Supplementary Note: Successive Substitutions in an Antibody Fv Directed at an Actinomycetes Transcriptional Regulator

The starting design was an antibody Fv, a paired heavy-chain and light-chain variable domain, posed against a transcriptional regulator from Actinomycetes. Nothing here was measured: the structures of the complexes were predicted, and each binding outcome was computed from them.

Target sequence: MNTYTARATREENWWTITVDEVPGLFTQAKRLDQIPSMVRDALTLFPEVETNPDQAQINVIPDPTYADKAAMVIKLQHASQAAQEKATAAAHATAKDFYHSGLTYRDIGKLLEVSFQHAQKLASTS

Starting design: VH: QVQLQESGPGLVAPSQSLSITCTVSGFSLPSYYINWVRQPPGKGLEWLGMILFGGFAFYNSALKSRLSISKDNSKSQVFLKMNSLHTDDTARYYCARYSRLALAYWGQGTTVTVSS VL: DIVLTQSPASLSASVGETVTITCRASGNIRKYLAWYQQKQGKSPQLLVYYASKLADGVPSRFSGSGSGTQYSLKINSLQPDDFGSYYCQHSATRQWTFGGGTKLEIK

Computed backbone of the complex, before any changes:
Amino acid sequence: MNTYTARATREENWWTITVDEVPGLFTQAKRLDQIPSMVRDALTLFPEVETNPDQAQINVIPDPTYADKAAMVIKLQHASQAAQEKATAAAHATAKDFYHSGLTYRDIGKLLEVSFQHAQKLASTS
Amino acid sequence: QVQLQESGPGLVAPSQSLSITCTVSGFSLPSYYINWVRQPPGKGLEWLGMILFGGFAFYNSALKSRLSISKDNSKSQVFLKMNSLHTDDTARYYCARYSRLALAYWGQGTTVTVSS
Amino acid sequence: DIVLTQSPASLSASVGETVTITCRASGNIRKYLAWYQQKQGKSPQLLVYYASKLADGVPSRFSGSGSGTQYSLKINSLQPDDFGSYYCQHSATRQWTFGGGTKLEIK
């Protein structure tokens, strides 16, 4: 089973496609999700390279202009979620420690900048 | 049987436009790339461009500003248009089908003369 | 753009001789090279594709070879029908180019 790398570039309202493993293969698609089928269709013109086009695995790589910007957004979203999870865990652990040290829920809330009701939830779980 | 046949104007004046039609038979036009190639008298072959399955075309970069390739799948026809003709554009114009890494099927060509 | 430099530009030879025509690419074309024969007044005919594969119906006395930037067409035991022009052509980029041609004439 052969794997092909399809690089998609935006041109004149089309995605134009090159394939790293087949330098002479060029094709087109209106949408990124159509690229695997378009590459497989074009591989029928290259029987010396691929004898079984329908079984070819196509990895689509959009133009870095689009792909890098999208990846940056996704990375920041993941970092934000990880930071939120870490802050929540720290708030629980800290509220419990303060409560076992003898602080009231009102003092815990003041220190953590939350309501005393929220401080009670943080300190009293499990 | 795979066949390609070019039909063009023969004689055209400078500064005007050239239109050539390639009529194909014996194969499904949407499943192949069609290329245009020309040959000035006594000279070599020059690639002009290629039209892909969906109608996107690549052009010889030196001629791109003057070229347009399109097709009508329902009529089995591919069209070459070249604007702003010069006497240097006098040539035999061929269409050819790409498959199996090469241009295995060629039309007979049509001669276009650009002259006052 | 990749330039194909074909040599020699012209060649005289006798029936029965063996000749070699070369095609040098200005960049790596990874065997995406074809050879065509064109007889006077006729359309080009494919001889070799993918550097070394013979097209259907082409006699085995024709052979292609090469890789990277250096390619050759060899014709063993020239026949009268072999005289004409020969062109190499690459399809490795979006800018296809032909070599300048080699005219093979009977001596």

Residues are numbered sequentially along each chain. The modelled site combined target strand residues (Glu11, Trp14, Thr16, Phe26 to Gln28), a helix (Met38 to Leu45) and two loops, around Pro23-Gly24 and Phe46-Glu48. Heavy-chain Phe53 packed against target Asp41, Ala42 and Leu45, while heavy-chain Phe56 covered Glu11, Trp14, Thr16 and Gln28. Heavy-chain Tyr98, Arg100 and Leu101 met the Phe46-Glu48 loop, where Arg100 formed a salt bridge with Glu48. Light-chain Arg30 and Tyr32 lay against the Pro23 loop, and light-chain Arg94 paired with Glu11. Each candidate below was compared with the working design, which was replaced only when a candidate was predicted to be better.

1. The first candidate carried heavy-chain Phe58→Leu, in CDR-H2. Phe58 had packed on target Phe26. There was reason to expect that the substitution made binding to the target neither stronger nor weaker, and the working design was kept. In the model Leu58 still packed on Phe26, and neighbouring heavy-chain Leu52 reached it too. Probably either hydrophobic side chain could serve this aromatic residue.

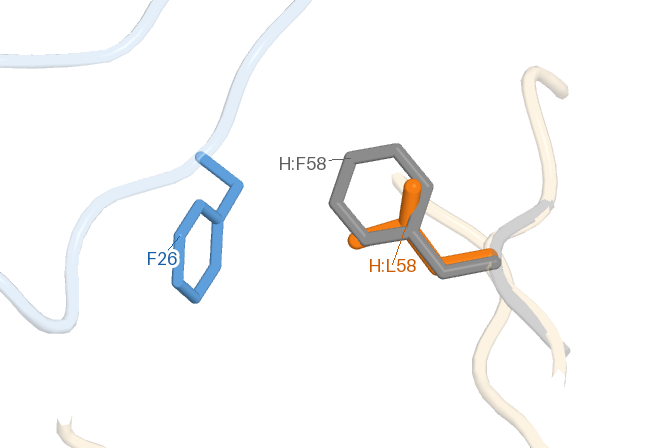
Heavy-chain Phe58→Leu near target Phe26, with the old side chain in gray, the new one in orange and the target residue in blue. Here and below, any dashes link polar atoms that lie close in one sampled model; the description keeps to bonds found in a majority of the models.

2. The second candidate carried light-chain Ala92→Tyr, in CDR-L3. Ala92 had made only slight contact with target Pro23, Gly24 and Phe26. Introducing the substitution was predicted to leave affinity for the target unchanged, and the working design stood. Tyr92 packed on Pro23, but light-chain Arg30 lost its hydrogen bond to the backbone of Asp20, and light-chain Tyr32 no longer packed on Phe46. The new contact may simply have been offset by those losses.

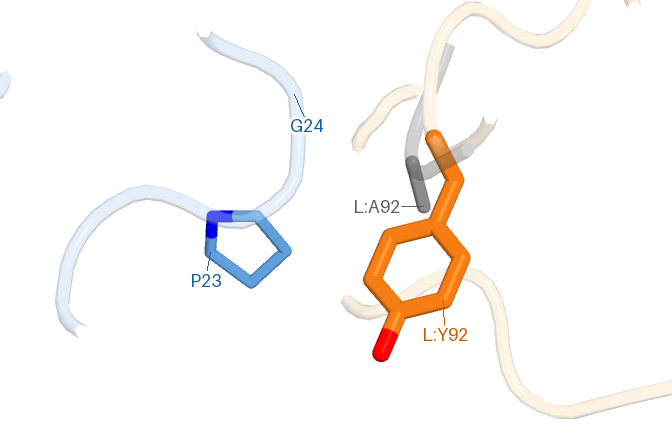
Light-chain Ala92→Tyr beside target Pro23 and Gly24.

3. The third candidate carried heavy-chain Gly54→Asn, in CDR-H2. Gly54 had lain close to target Trp14 and Gln28, with only marginal contact. The substitution was evaluated for its effect on binding to the target, and the computed call was strongly unfavorable; the working design was retained. No reliable placement of the variant emerged, so no new contacts can be described. The larger side chain may have lacked room where glycine had fitted.

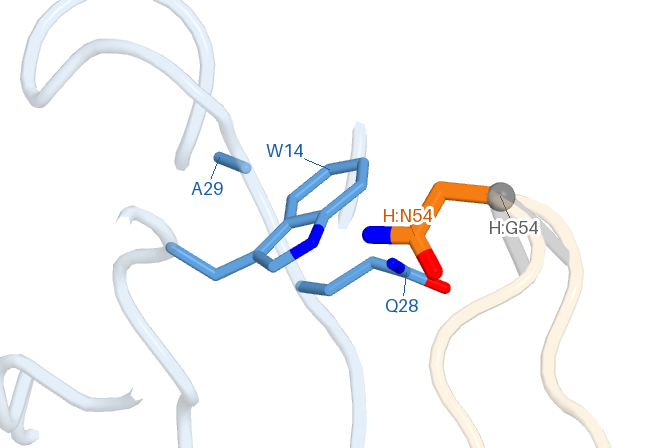
Heavy-chain Gly54→Asn laid onto the earlier design's pose, with target Trp14, Gln28 and Ala29.

4. The fourth candidate carried heavy-chain Met50→Phe, also in CDR-H2. Met50 had just grazed target Phe26. Predicted outcome of the substitution: it leaves the complex with the target unchanged. The working design therefore stayed as it was. Phe50 packed on Phe26, as did heavy-chain Leu52, yet this extra hydrophobic contact brought no computed gain. Phe26 was already contacted by several binder residues, which may be why.

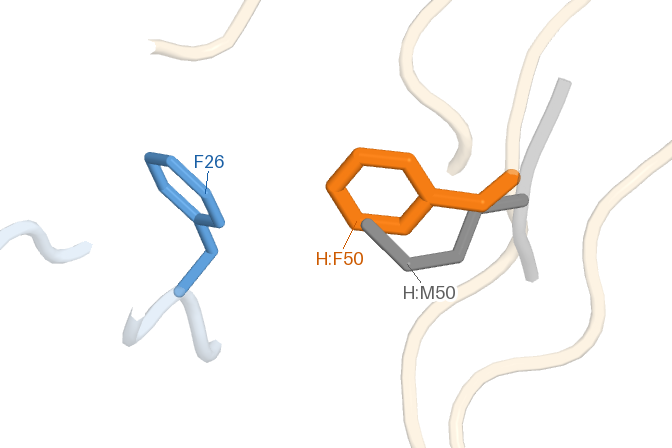
Heavy-chain Met50→Phe near target Phe26.

5. The fifth candidate carried heavy-chain Tyr98→Gly, in CDR-H3. Tyr98 had packed on target Phe46. One would expect this variant, compared with the working design, to bind the target far more weakly, and it was set aside. The model gave no dependable pose from which to read contacts. Glycine has no side chain to replace the aromatic packing on Phe46, a plausible cause of the large loss.

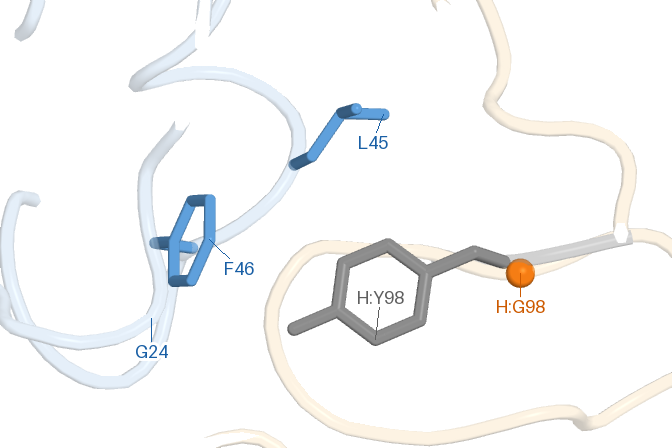
Heavy-chain Tyr98→Gly laid onto the earlier design's pose, with target Gly24, Leu45 and Phe46.

6. The sixth candidate combined heavy-chain Leu52→Arg + Leu101→Tyr. Leu52, in CDR-H2, had packed on target Thr27 and Gln28; Leu101, in CDR-H3, had packed on Phe46 and Glu48. There was reason to expect that the pair made binding to the target much weaker, and the working design was unchanged. Again the predicted interface was too uncertain to interpret. Placing a charge where leucine had packed may have contributed, but the two substitutions were not separated.

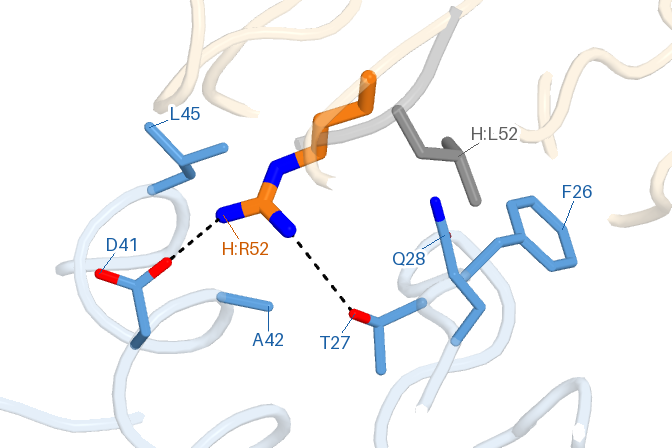
Heavy-chain Leu52→Arg with target Phe26, Thr27, Gln28, Asp41, Ala42 and Leu45.

7. The seventh candidate combined light-chain Tyr32→Ser + Thr93→Phe. Tyr32, in CDR-L1, had packed on target Pro23, Gly24 and Phe46; Thr93, in CDR-L3, had only brushed Phe26. Introducing both into the binder was predicted to increase its affinity for the target, and both were carried into the working design. Ser32 and Phe93 themselves made only light contact with the target. The gains lay in heavy-chain CDR-H3: the Tyr98 side chain hydrogen-bonded to the backbone of Gly24, Arg100 packed on Glu48, and Leu101 packed on Gly24. The smaller Ser32 may have let these residues come closer, though this trial alone could not divide the credit.

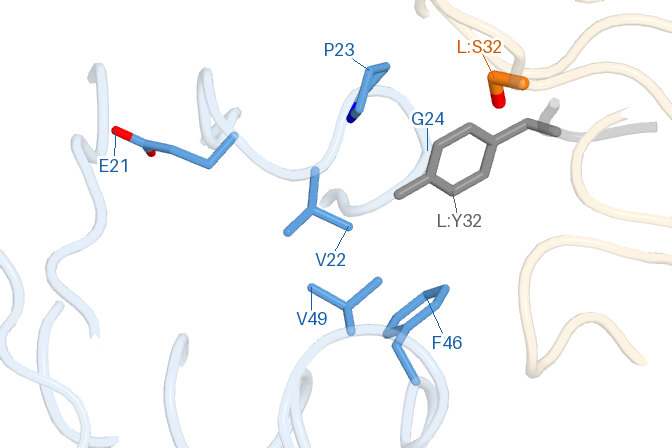
Light-chain Tyr32→Ser with target Glu21, Val22, Pro23, Gly24, Phe46 and Val49.

8. The eighth candidate carried light-chain Ser32→Tyr, restoring the original residue while keeping Phe93. Ser32 had touched target Pro23 and Gly24 only lightly. The substitution was evaluated for its effect on binding to the target, and the predicted call was unfavorable; Ser32 was retained. Tyr32 packed on Val22 and Pro23, but the three CDR-H3 contacts gained in the previous trial disappeared. With Phe93 present, serine was thus favored over tyrosine, probably because it left those heavy-chain contacts intact.

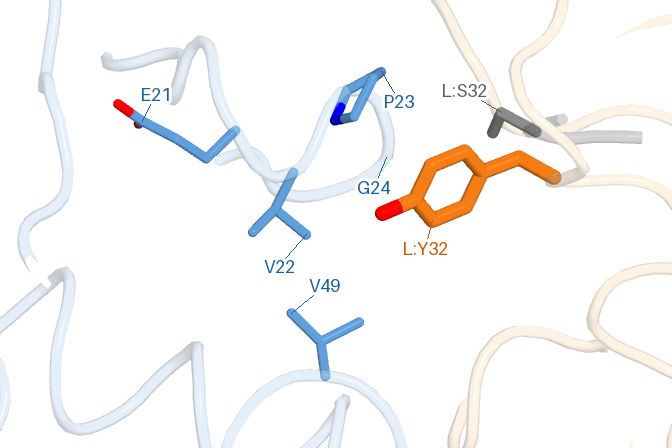
Light-chain Ser32→Tyr with target Glu21, Val22, Pro23, Gly24 and Val49.

9. The ninth candidate combined heavy-chain Tyr98→Phe + light-chain Ser32→Tyr. Tyr98 had packed on target Gly24 and Phe46 and hydrogen-bonded to the backbone of Gly24; Ser32 had made slight contact with Pro23 and Gly24. Predicted outcome of the pair: it destabilizes the complex with the target. Neither substitution was kept. Phe98 still packed on Phe46 but could not make the side-chain hydrogen bond, and Tyr32 spread over Val22, Pro23, Gly24 and Phe46. Tyr32 had already been unfavorable alone, so the share due to Phe98 remained open.

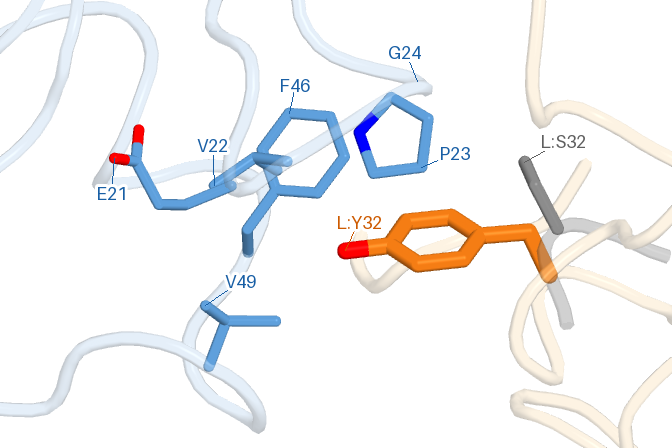
Light-chain Ser32→Tyr, from the paired variant, with target Glu21, Val22, Pro23, Gly24, Phe46 and Val49.

10. The tenth candidate carried light-chain Ala92→Val. Ala92 had lightly touched target Pro23 and Phe26. One would expect this variant, compared with the working design, to bind the target much more weakly, and alanine was kept. Val92 packed on Pro23, and light-chain Arg94 gained a hydrogen bond to Thr16. Against this, heavy-chain Met50 lost its packing on Phe26, and heavy-chain Phe56 lost contact with Glu12 and a backbone hydrogen bond to Gln28. These mixed changes do not fully explain so large a drop.

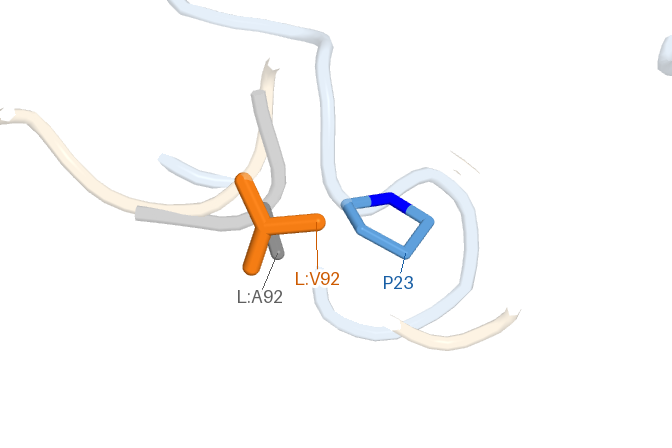
Light-chain Ala92→Val beside target Pro23.

11. The eleventh candidate carried heavy-chain Leu101→Ser, in CDR-H3. Leu101 had packed on target Gly24 and Phe46. There was reason to expect that the substitution made binding to the target stronger, and Ser101 entered the working design. Its side chain hydrogen-bonded to the backbone of Pro23, while heavy-chain Ser99 packed on Leu45 and light-chain Tyr50 packed on Phe46 and Glu48. Contacts from Met50 to Phe26 and from Phe56 to Glu12 were lost. A small polar residue probably suited this stretch of exposed loop backbone better than leucine.

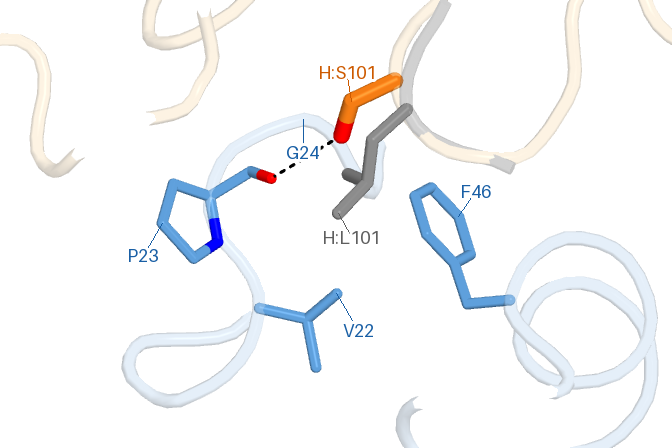
Heavy-chain Leu101→Ser with target Val22, Pro23, Gly24 and Phe46.

12. The twelfth candidate carried light-chain Ser32→Tyr again, now alongside Ser101. Ser32 had still only skimmed target Pro23 and Gly24. Introducing tyrosine into the binder was predicted to decrease its affinity for the target sharply, and Ser32 stayed. Tyr32 packed on Val22, Pro23 and Phe46, and Ser101 gained a hydrogen bond to Glu48. However, heavy-chain Tyr98 lost its hydrogen bond to Gly24, Ser99 its packing on Leu45, and Leu52 its packing on Gln28. As before, the bulky ring's own contacts seemed not to repay those lost nearby.

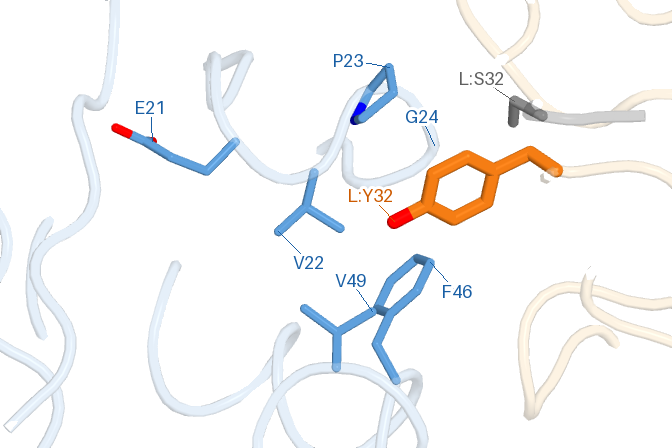
Light-chain Ser32→Tyr with target Glu21, Val22, Pro23, Gly24, Phe46 and Val49.

13. The thirteenth candidate carried light-chain Ala92→Tyr, previously tried in the starting design. Ala92 had made faint contact with target Pro23, Gly24 and Phe26. The substitution was evaluated for its effect on binding to the target, and the predicted call was strongly unfavorable; alanine was kept. Tyr92 packed on Pro23 and heavy-chain Phe58 on Thr16, while light-chain Tyr49 lost its packing on Glu48. That single loss hardly accounts for the size of the drop, but the altered surroundings evidently tolerated bulk here less well than the starting design had.

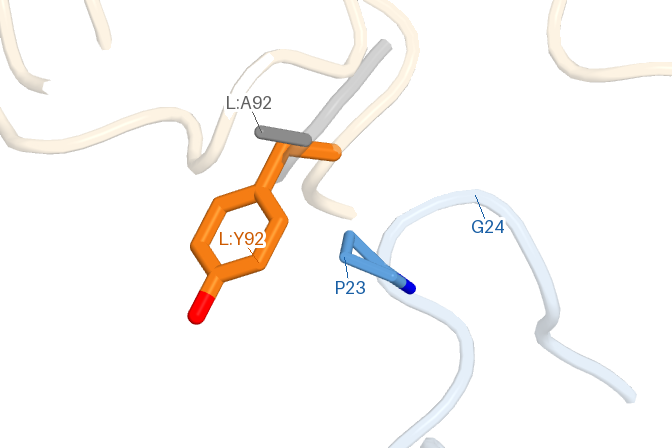
Light-chain Ala92→Tyr beside target Pro23 and Gly24.

14. The fourteenth candidate carried heavy-chain Tyr98→Phe alone. Tyr98 had packed on target Phe46 and hydrogen-bonded to the backbone of Gly24. Predicted outcome of the substitution: it destabilizes the complex with the target. Tyr98 was therefore kept. Phe98 still packed on Phe46, but the hydrogen bond to Gly24 was gone, as were the Arg100 salt bridge with Glu48 and the Ser99 packing on Leu45. New hydrogen bonds from Ser101 to Glu48 did not compensate. The missing hydroxyl group was probably part of the cause.

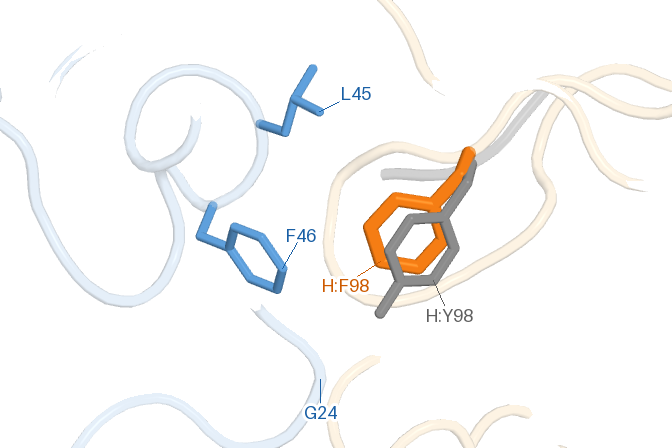
Heavy-chain Tyr98→Phe with target Gly24, Leu45 and Phe46.

The overall best was thus the working design from the eleventh trial, carrying light-chain Tyr32→Ser and Thr93→Phe and heavy-chain Leu101→Ser. It was predicted to bind better than the starting design.

Final design: VH: QVQLQESGPGLVAPSQSLSITCTVSGFSLPSYYINWVRQPPGKGLEWLGMILFGGFAFYNSALKSRLSISKDNSKSQVFLKMNSLHTDDTARYYCARYSRSALAYWGQGTTVTVSS VL: DIVLTQSPASLSASVGETVTITCRASGNIRKSLAWYQQKQGKSPQLLVYYASKLADGVPSRFSGSGSGTQYSLKINSLQPDDFGSYYCQHSAFRQWTFGGGTKLEIK

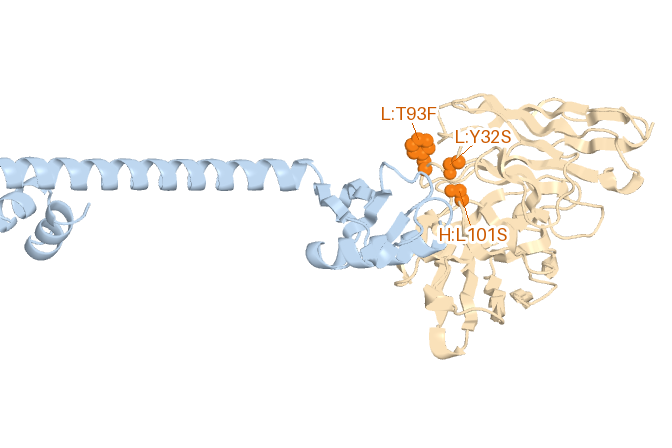
The whole final complex, with the target in pale blue, the binder in pale orange and the side chains that differ from the start as orange spheres.

What this target wants from a binder

The predictions favored a heavy-chain CDR-H3 that fitted closely against the target's Pro23-Gly24 and Phe46-Glu48 loops. Position 98 called for tyrosine, which offered both an aromatic ring for Phe46 and a hydroxyl group for the Gly24 backbone; glycine was far worse in the starting design, and phenylalanine alone was worse in the final one. At position 101, serine was favored over leucine, while tyrosine was tried only together with Leu52→Arg and cannot be judged separately.

On the light chain, small residues were favored near Pro23. Serine at position 32 outperformed tyrosine whenever Phe93 was present, and the separate value of Phe93 was never isolated. Alanine at position 92 was the safest choice: tyrosine was neutral at first, but valine and tyrosine were both strongly unfavorable in later backgrounds.

In CDR-H2, glycine was favored over asparagine at position 54, whereas hydrophobic exchanges at positions 50 and 58, facing Phe26, were neutral. Heavy-chain Phe53 and Phe56 supplied broad hydrophobic packing, and heavy-chain Arg100 and light-chain Arg94 paired with the acidic Glu48 and Glu11. These four were never varied, so keeping them is a sensible inference, not a tested result. Above all, the predictions advise against adding bulk beside Pro23 merely to gain contact, since such contacts repeatedly failed to improve the complex.